Mutating a minibinder against SdhE

Our target is the FAD assembly factor SdhE from Pseudomonadota.

Here is the target sequence: MHDDLQIRRRRAAYRAAHRGTKEMDIVLGRYADAHLESMTAEALTLFEELLAEADPVITRWFTAGTDGEEAGQLTGLVADLRAFHGLEHGVSGVFLETR

And here is the starting minibinder, our first template: PSMEEEMLRKIRRLIEEAPPEDRERLREFLRNFEEVMELVRGRKIDHIGLLEARDSKGRPVYVVLVEVGDLLFNIYVNL

Co-folded model of the target and the binder:
Amino acid sequence: MHDDLQIRRRRAAYRAAHRGTKEMDIVLGRYADAHLESMTAEALTLFEELLAEADPVITRWFTAGTDGEEAGQLTGLVADLRAFHGLEHGVSGVFLETR
Amino acid sequence: PSMEEEMLRKIRRLIEEAPPEDRERLREFLRNFEEVMELVRGRKIDHIGLLEARDSKGRPVYVVLVEVGDLLFNIYVNL
Repeated sequence: MHDDLQIRRRRAAYRAAHRGTKEMDIVLGRYADAHLESMTAEALTLFEELLAEADPVITRWFTAGTDGEEAGQLTGLVADLRAFHGLEHGVSGVFLETR
Repeated sequence: PSMEEEMLRKIRRLIEEAPPEDRERLREFLRNFEEVMELVRGRKIDHIGLLEARDSKGRPVYVVLVEVGDLLFNIYVNL
């Protein structure tokens, strides 16, 4: 049980950081680095489902949010991803991240 | 005066000309921007990227991602 969850976390970390564009590597990879060790099995399942989406879809959801989209059960996770990167405000802004 | 000093002076002037309800938000934007400028001054930009999408109303949204060493900052633009 715990070993299976650790294997899933490591695979998810790899998939999050190896998307095919630097921007998506950063967006998903930094989120994964911060959250994977604390995800429940249920949260990890949702994250795996997000990672299975095509990069253009994830980019649109991340950049503009999911309002008017068919994101389903991923809506909350995308909101968390956006908040982690400082996009939760409705106006233009500058947000600083550090490791 | 440097180019950044001139830009900051113009931004402060625009903030004081903004509607009163927007001024504190704009001051917070400027404080965050100045903090980032001090952290990255003289450092090499390792990556700069642009994400573009449209919101549910068809308006363009932009995120500029800037990586400097271990630092990441973004500039979120919602028109």

Every structure and every change in binding we discuss is a prediction, and none has been measured.

We begin with L65M+N74F. With these mutations in place, predicted binding stays level. On the binder's second strand, M65 keeps the contact with target E23 and also reaches I26. On the third strand, N74 hydrogen-bonds to the backbone of target H85 and F95, whereas F74 gives up those bonds to lie against target V27, F62, H85 and L87. Added hydrophobic contact may simply offset the lost bonds. We keep our template.

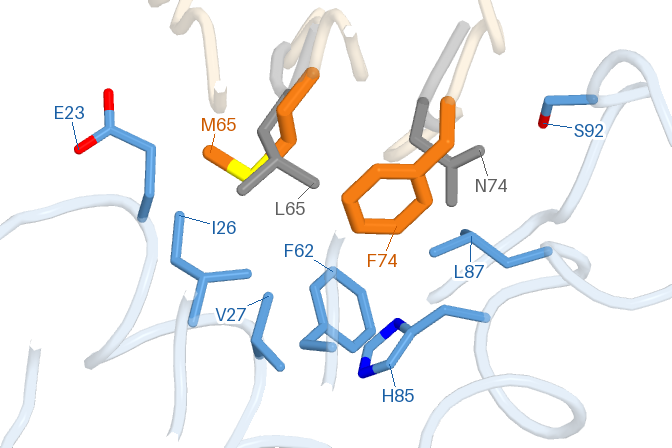
L65M+N74F near target E23, I26, F62 and H85, with old side chains in gray, new ones in orange and target residues in blue. Each close-up shows one of several predicted models, with close polar atoms joined by dashes; a bond that most other predictions lack is treated as absent in the text.

The predicted outcome of L51T+E52L is a large loss of binding. In the template's first strand, L51 nestles among target E23, T59, F62 and T63, while binder E52 only grazes T63. The mutant cannot be placed reliably on the target. Threonine may be too short and polar to stand in for leucine, though we cannot separate the two mutations.

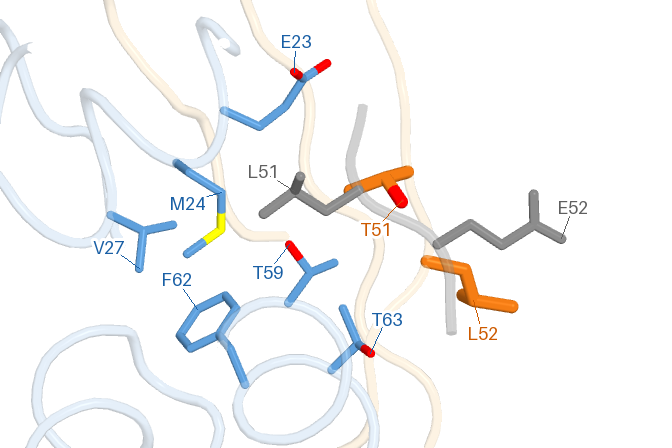
L51T+E52L beside target E23, T59, F62 and T63.

The A53L+L72G mutant is one to drop, as it is predicted to bind far worse. Binder A53 normally sits against target R60 and T63, and binder L72 meets target I26, R30 and E97, pairing its backbone with E97. No trustworthy complex emerges. Leucine could crowd the alanine's site, while glycine removes a packing side chain and tends to loosen a strand.

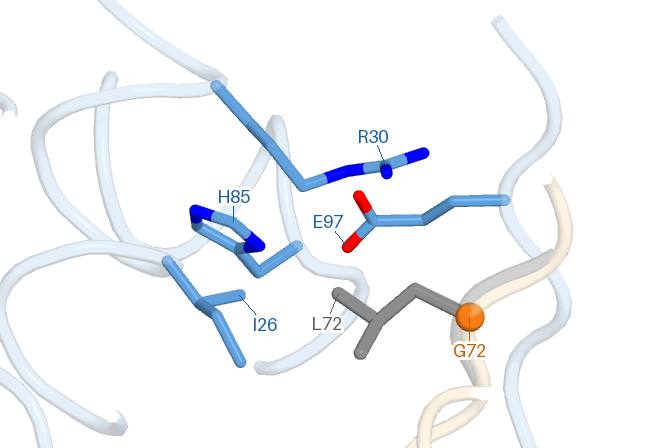
L72G laid onto the template's pose, with target I26, R30 and E97.

If we introduce L51P+L72I, we can expect much looser binding. Both leucines touch the target in the template, and without them we get no dependable binding position. Proline is the likelier culprit, because it lacks the backbone hydrogen that strands use for pairing, but isoleucine's different branching could also matter.

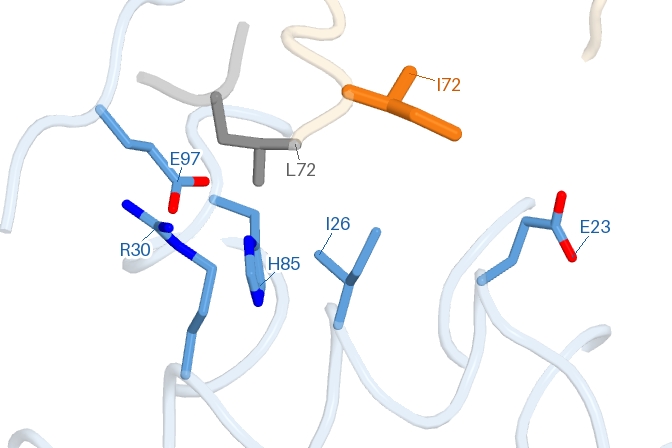
L72I overlaid on the template's pose, near target I26, R30 and E97.

With R54E+L71H in place, modelled binding holds steady. Binder position 54 brushes target A64 before and after, and position 71 exchanges faint contact with target E97 and T98 for faint contact with R30. Binder E67 and D70 also pick up polar contacts to R30, without evident benefit. Both mutated sites look peripheral, and the template stays.

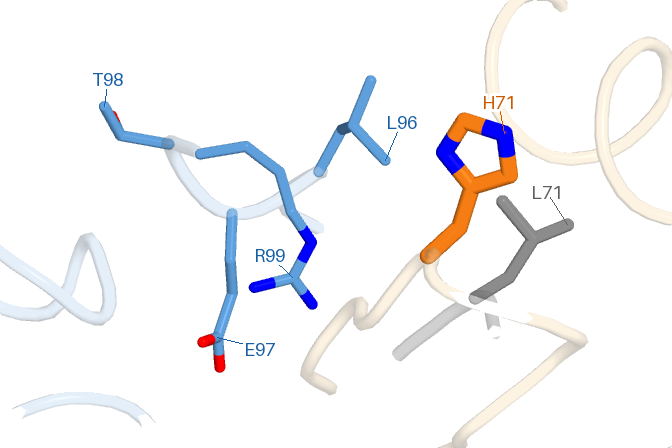
L71H alongside target L96, E97, T98 and R99.

For N74T+Y76F, the predicted outcome is an improvement in binding. On the third strand, T74 loses the hydrogen bond to target H85 but keeps its backbone pairing with F95. Binder F76 preserves the tyrosine's contacts with target L87, V91 and G93, and adds G90. Nearby, binder L71 and I75 settle against target L96 and V94, although binder R25 leaves V91.

Threonine favors strand geometry, and phenylalanine has no hydroxyl to bury against a nonpolar patch, so either mutation could be helping. We carry both forward in our new template.

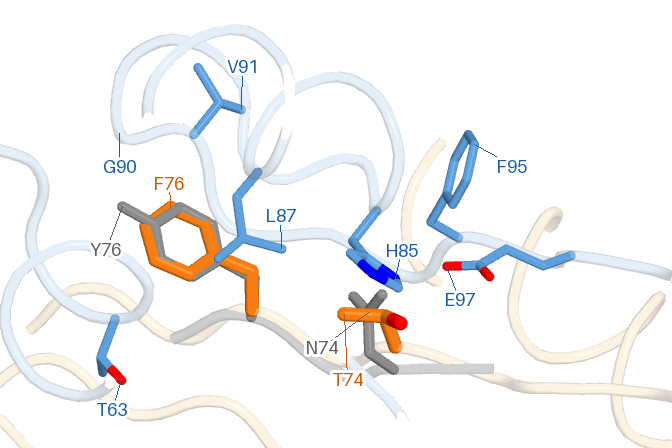
N74T+Y76F with target H85, L87, G90, V91 and F95.

The V61A+L72E mutant is predicted to bind far worse, so we drop it. On the second strand, A61 loses the valine's contact with target T63 and only skims L87. Binder E72 forms a salt bridge with target R99, but its backbone pairing with E97 is gone and the binder shifts. A new charge pair apparently cannot make up for the disturbed fit.

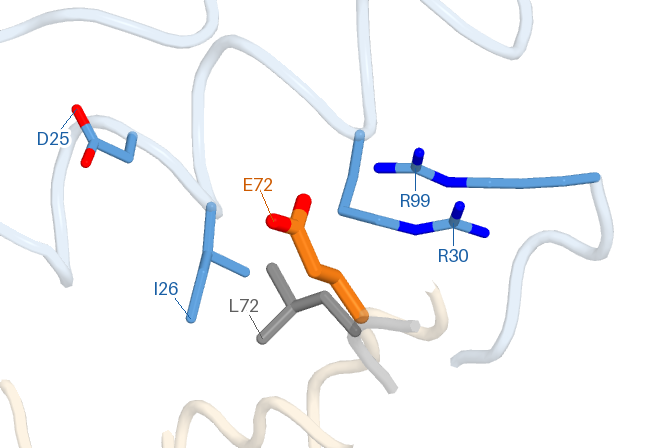
L72E near target I26, R30 and R99, with the template laid onto the mutant's pose.

If we introduce H47K+L51H, what we see is much weaker predicted binding. In the template, H47 rests against target K22 and hydrogen-bonds to E23, while binder L51 covers target E23, F62 and T63. The mutant has no convincing bound arrangement. Lysine might be repelled by K22, and histidine puts a polar ring where leucine fitted.

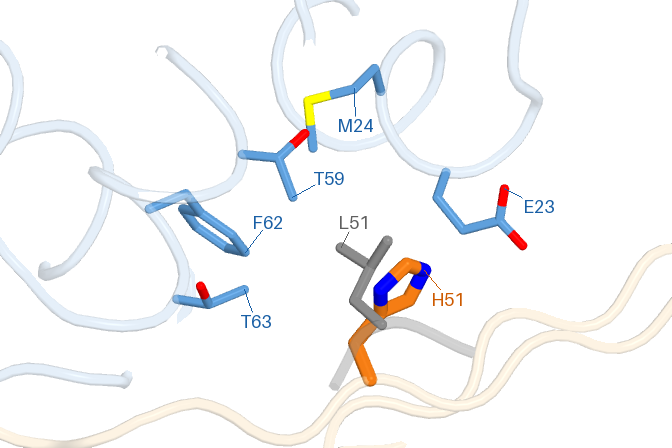
L51H among target E23, M24, F62 and T63.

With D55N+R59K in place, predicted binding rises sharply. Binder position 55, on the first strand, hardly touches target A64 with either side chain, and position 59, on the second, has no lasting target contact. The gains appear on the binder's second helix, where R25 meets target V91, E28 hydrogen-bonds to target S92 and N32 meets target V94. Meanwhile, binder L51, S56 and L71 lose touch with target T63, D67 and T98, respectively.

The mutated residues' own contacts do not explain this result, so the effect may be indirect. This mutant becomes the template, retaining N74T+Y76F.

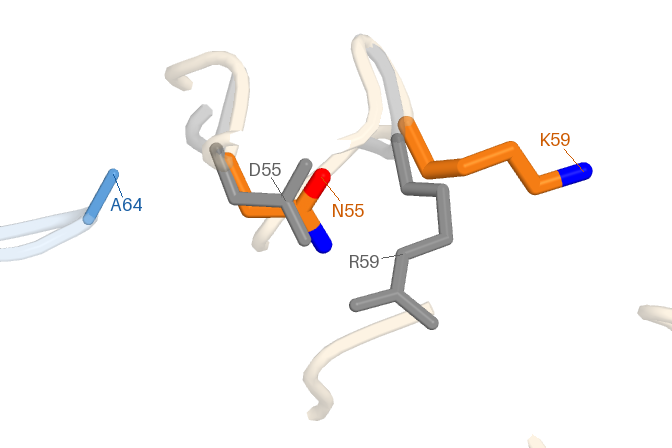
D55N+R59K shown with target A64.

The computed outcome of V63F+L72K is a large loss of binding. On the second strand, F63 adds target F62 to the valine's contact with L87. Binder K72 keeps its backbone pairing with target E97, but loses R30 and brings its positive charge close to target R99. The binder shifts, and its helix lets go of target V91 and S92. Charge repulsion and the larger ring are both plausible causes.

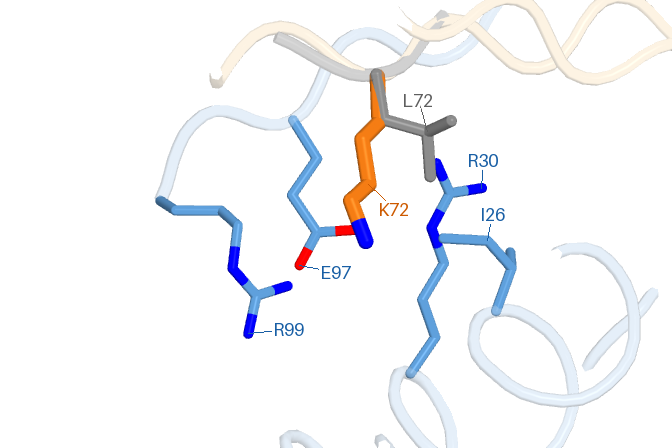
L72K near target I26, R30, E97 and R99, with the template laid onto the mutant's pose.

The L51E+R54K mutant is another to drop, with far worse predicted binding. Binder L51 had been lying against target E23 and F62, with binder R54 scarcely reaching target A64, and now there is no reliable complex to inspect. Since lysine is a mild change at a peripheral site, suspicion falls on the glutamate, which would put a negative charge beside E23.

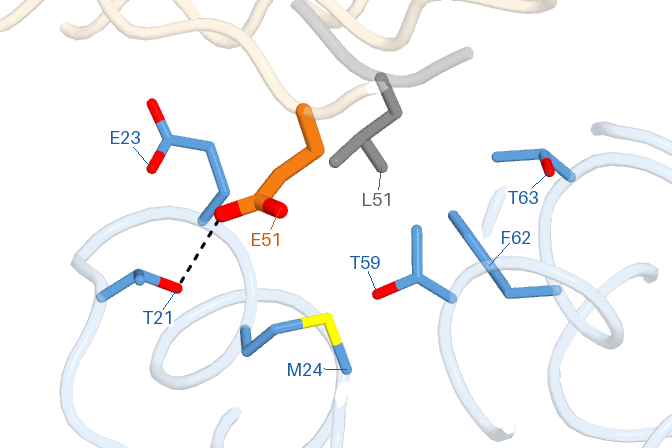
L51E beside target E23, M24, F62 and T63.

If we introduce V61W+F73W, we can expect looser binding. Binder W61 trades the valine's contacts with target T63 and A64 for F62 and L87, and binder T74 loses its own contact with L87. Binder W73 leans on target L96, just as the phenylalanine does. The extra bulk seems to rearrange the packing without improving it, and we keep the template.

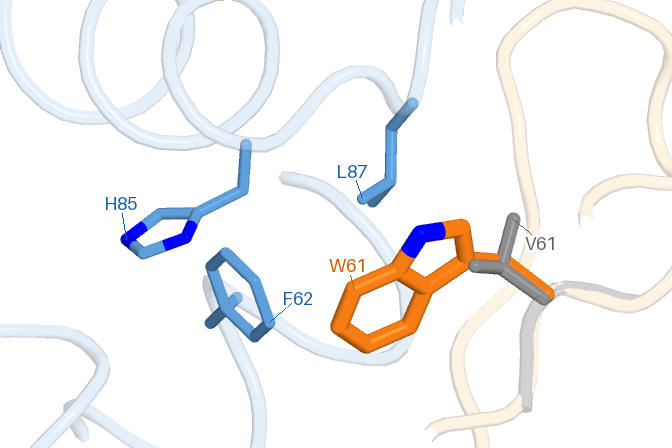
V61W near target F62, H85 and L87, with the template laid onto the mutant's pose.

With G49Y+V61W in place, predicted binding falls steeply. Binder G49, on the first strand, lies just within reach of target E23, and the mutant finds no well-defined position on the target. V61W also appears in the previous, milder loss, which suggests that a tyrosine in the glycine's small space does further harm, though neither mutation is tested alone.

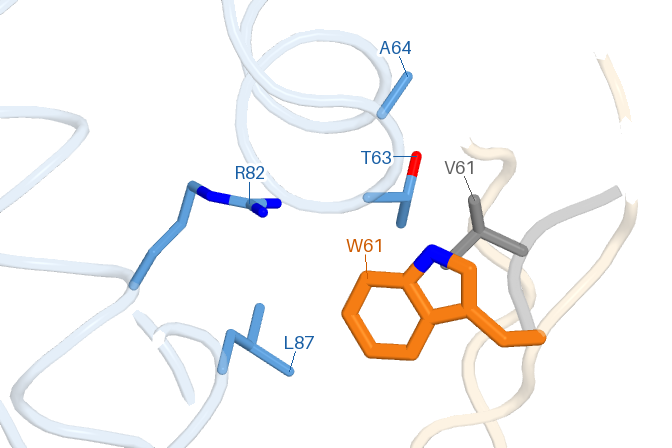
V61W with target T63, A64, R82 and L87.

For E28L+I75N, the predicted outcome is no real change in binding. On the binder's helix, L28 cannot make the glutamate's hydrogen bond to target S92. On the third strand, N75 touches target V94 as isoleucine does. The S92 bond therefore looks dispensable, even though it arrived with a large improvement. The template stays.

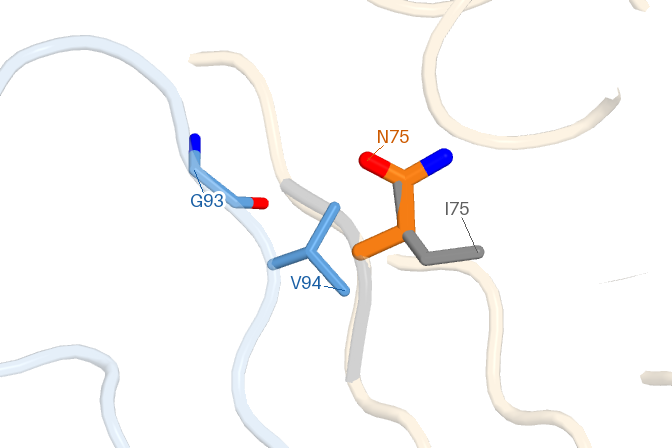
I75N next to target G93 and V94.

The G69Y+V77L mutant brings neither gain nor loss in predicted binding. In the loop before the third strand, Y69 loses the glycine's backbone hydrogen bond to target R30. Binder L77 touches target S92 more lightly than valine does, and the helix contacts with target V91 and S92 disappear. These outlying contacts seem to count for little, and we adopt neither mutation.

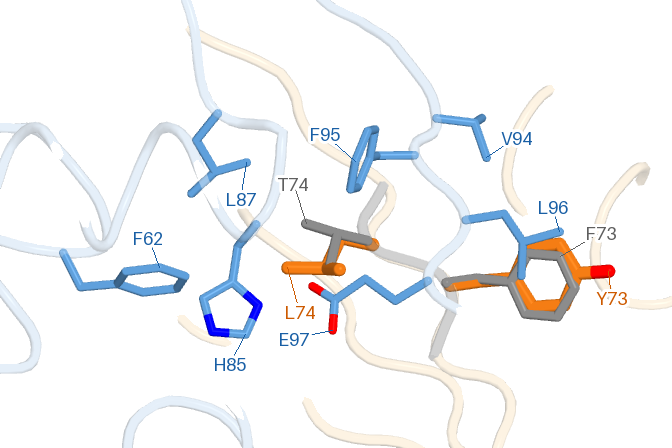

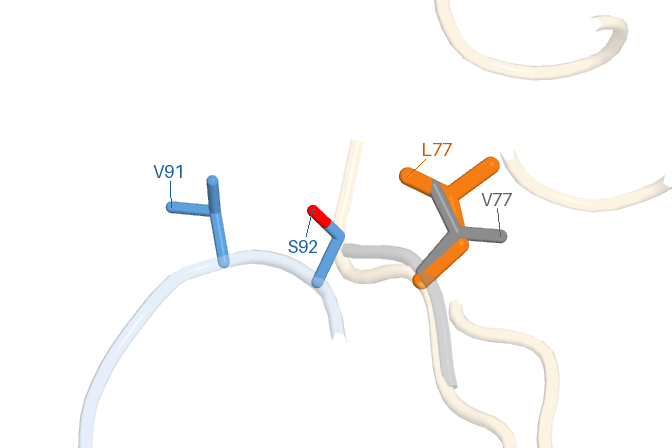

V77L next to target V91 and S92.

If we introduce L71Q+V77I, what we see is steady predicted binding. Binder Q71 still lies against target L96, and binder I77 against target S92. Elsewhere, binder S56 gains a hydrogen bond to target D67 while binder E28 loses its bond to S92. Both mutated positions appear tolerant, perhaps because they are partly exposed, and the template stands.

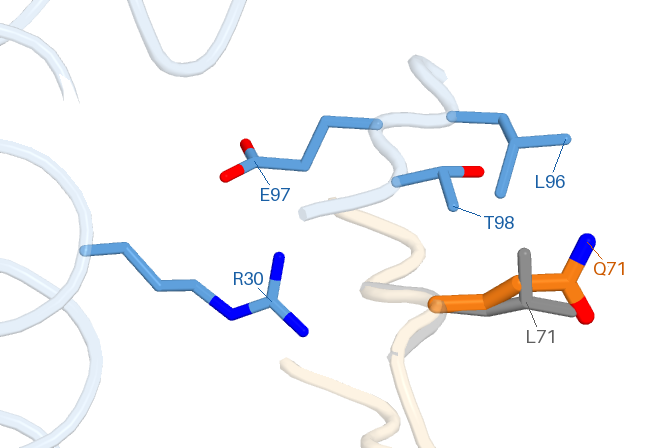
L71Q with target R30, L96, E97 and T98.

With D70M+L71F in place, computed binding stays level. In the binder's loop, M70 retains the aspartate's hydrogen bonds to target R30 and R99, presumably because they use the binder's backbone. Binder F71 adds target T98 to the leucine's contact with L96, to no clear advantage, so we keep the template.

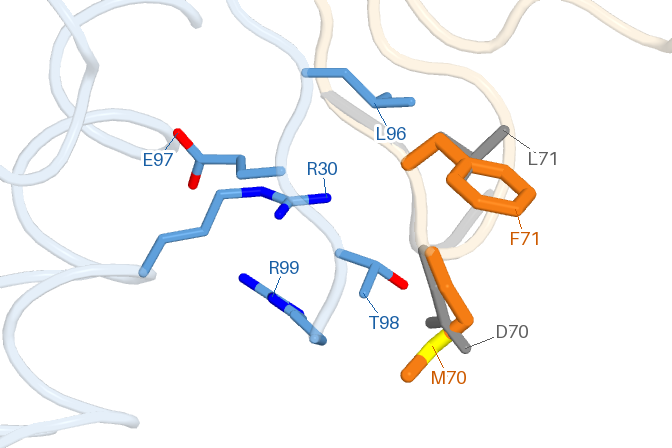
D70M+L71F beside target R30, L96, T98 and R99.

The predicted outcome of L65Y+T74F is a large loss of binding. Binder Y65 adds a hydrogen bond to target E23 and reaches I26, but binder H47 loses its bond to E23, and both H47 and binder E67 lose I26. Binder F74 keeps its pairing with target F95 while trading L87 for F62, H85 and E97. Phenylalanine here was tolerated alongside M65 in the starting design, so the trouble may be the tyrosine displacing its neighbors, or two large rings arriving together.

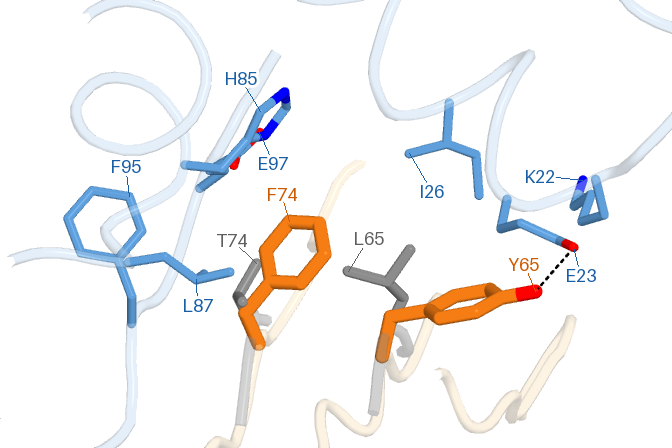
L65Y+T74F among target E23, I26, H85, F95 and E97.

Our best design is therefore D55N+R59K+N74T+Y76F, with a confidently modelled interface and far better predicted binding than the start.

Here is its sequence: PSMEEEMLRKIRRLIEEAPPEDRERLREFLRNFEEVMELVRGRKIDHIGLLEARNSKGKPVYVVLVEVGDLLFTIFVNL

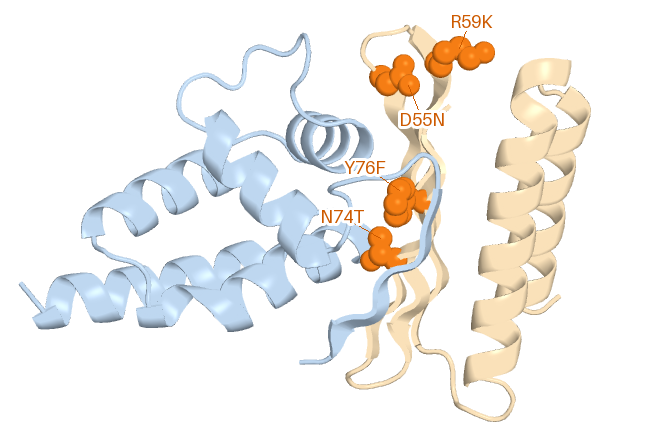
The final complex, with the target pale blue, the binder pale orange and side chains that differ from the start as orange spheres.

So what does SdhE want from a binder? The predictions favor a third strand that pairs with the target's backbone, through binder positions 72, 74, 76 and 78 opposite target E97, F95, G93 and V91. Threonine at 74 and phenylalanine at 76 are favored together. So are asparagine at 55 and lysine at 59, for reasons the contacts leave open.

They also favor modest hydrophobic side chains, with binder L51 against target E23 and F62, binder V61 against target T63 and A64, and binder L72 against target I26, R30 and E97. Every mutant that replaces L51 or L72 is predicted to bind far worse, although each carries a second mutation. Keep those leucines, avoiding charges and strand breakers in particular, and be wary of large aromatic rings at binder positions 49, 61, 63 and 65. The predictions leave more freedom at 28, 69, 70, 71, 75 and 77.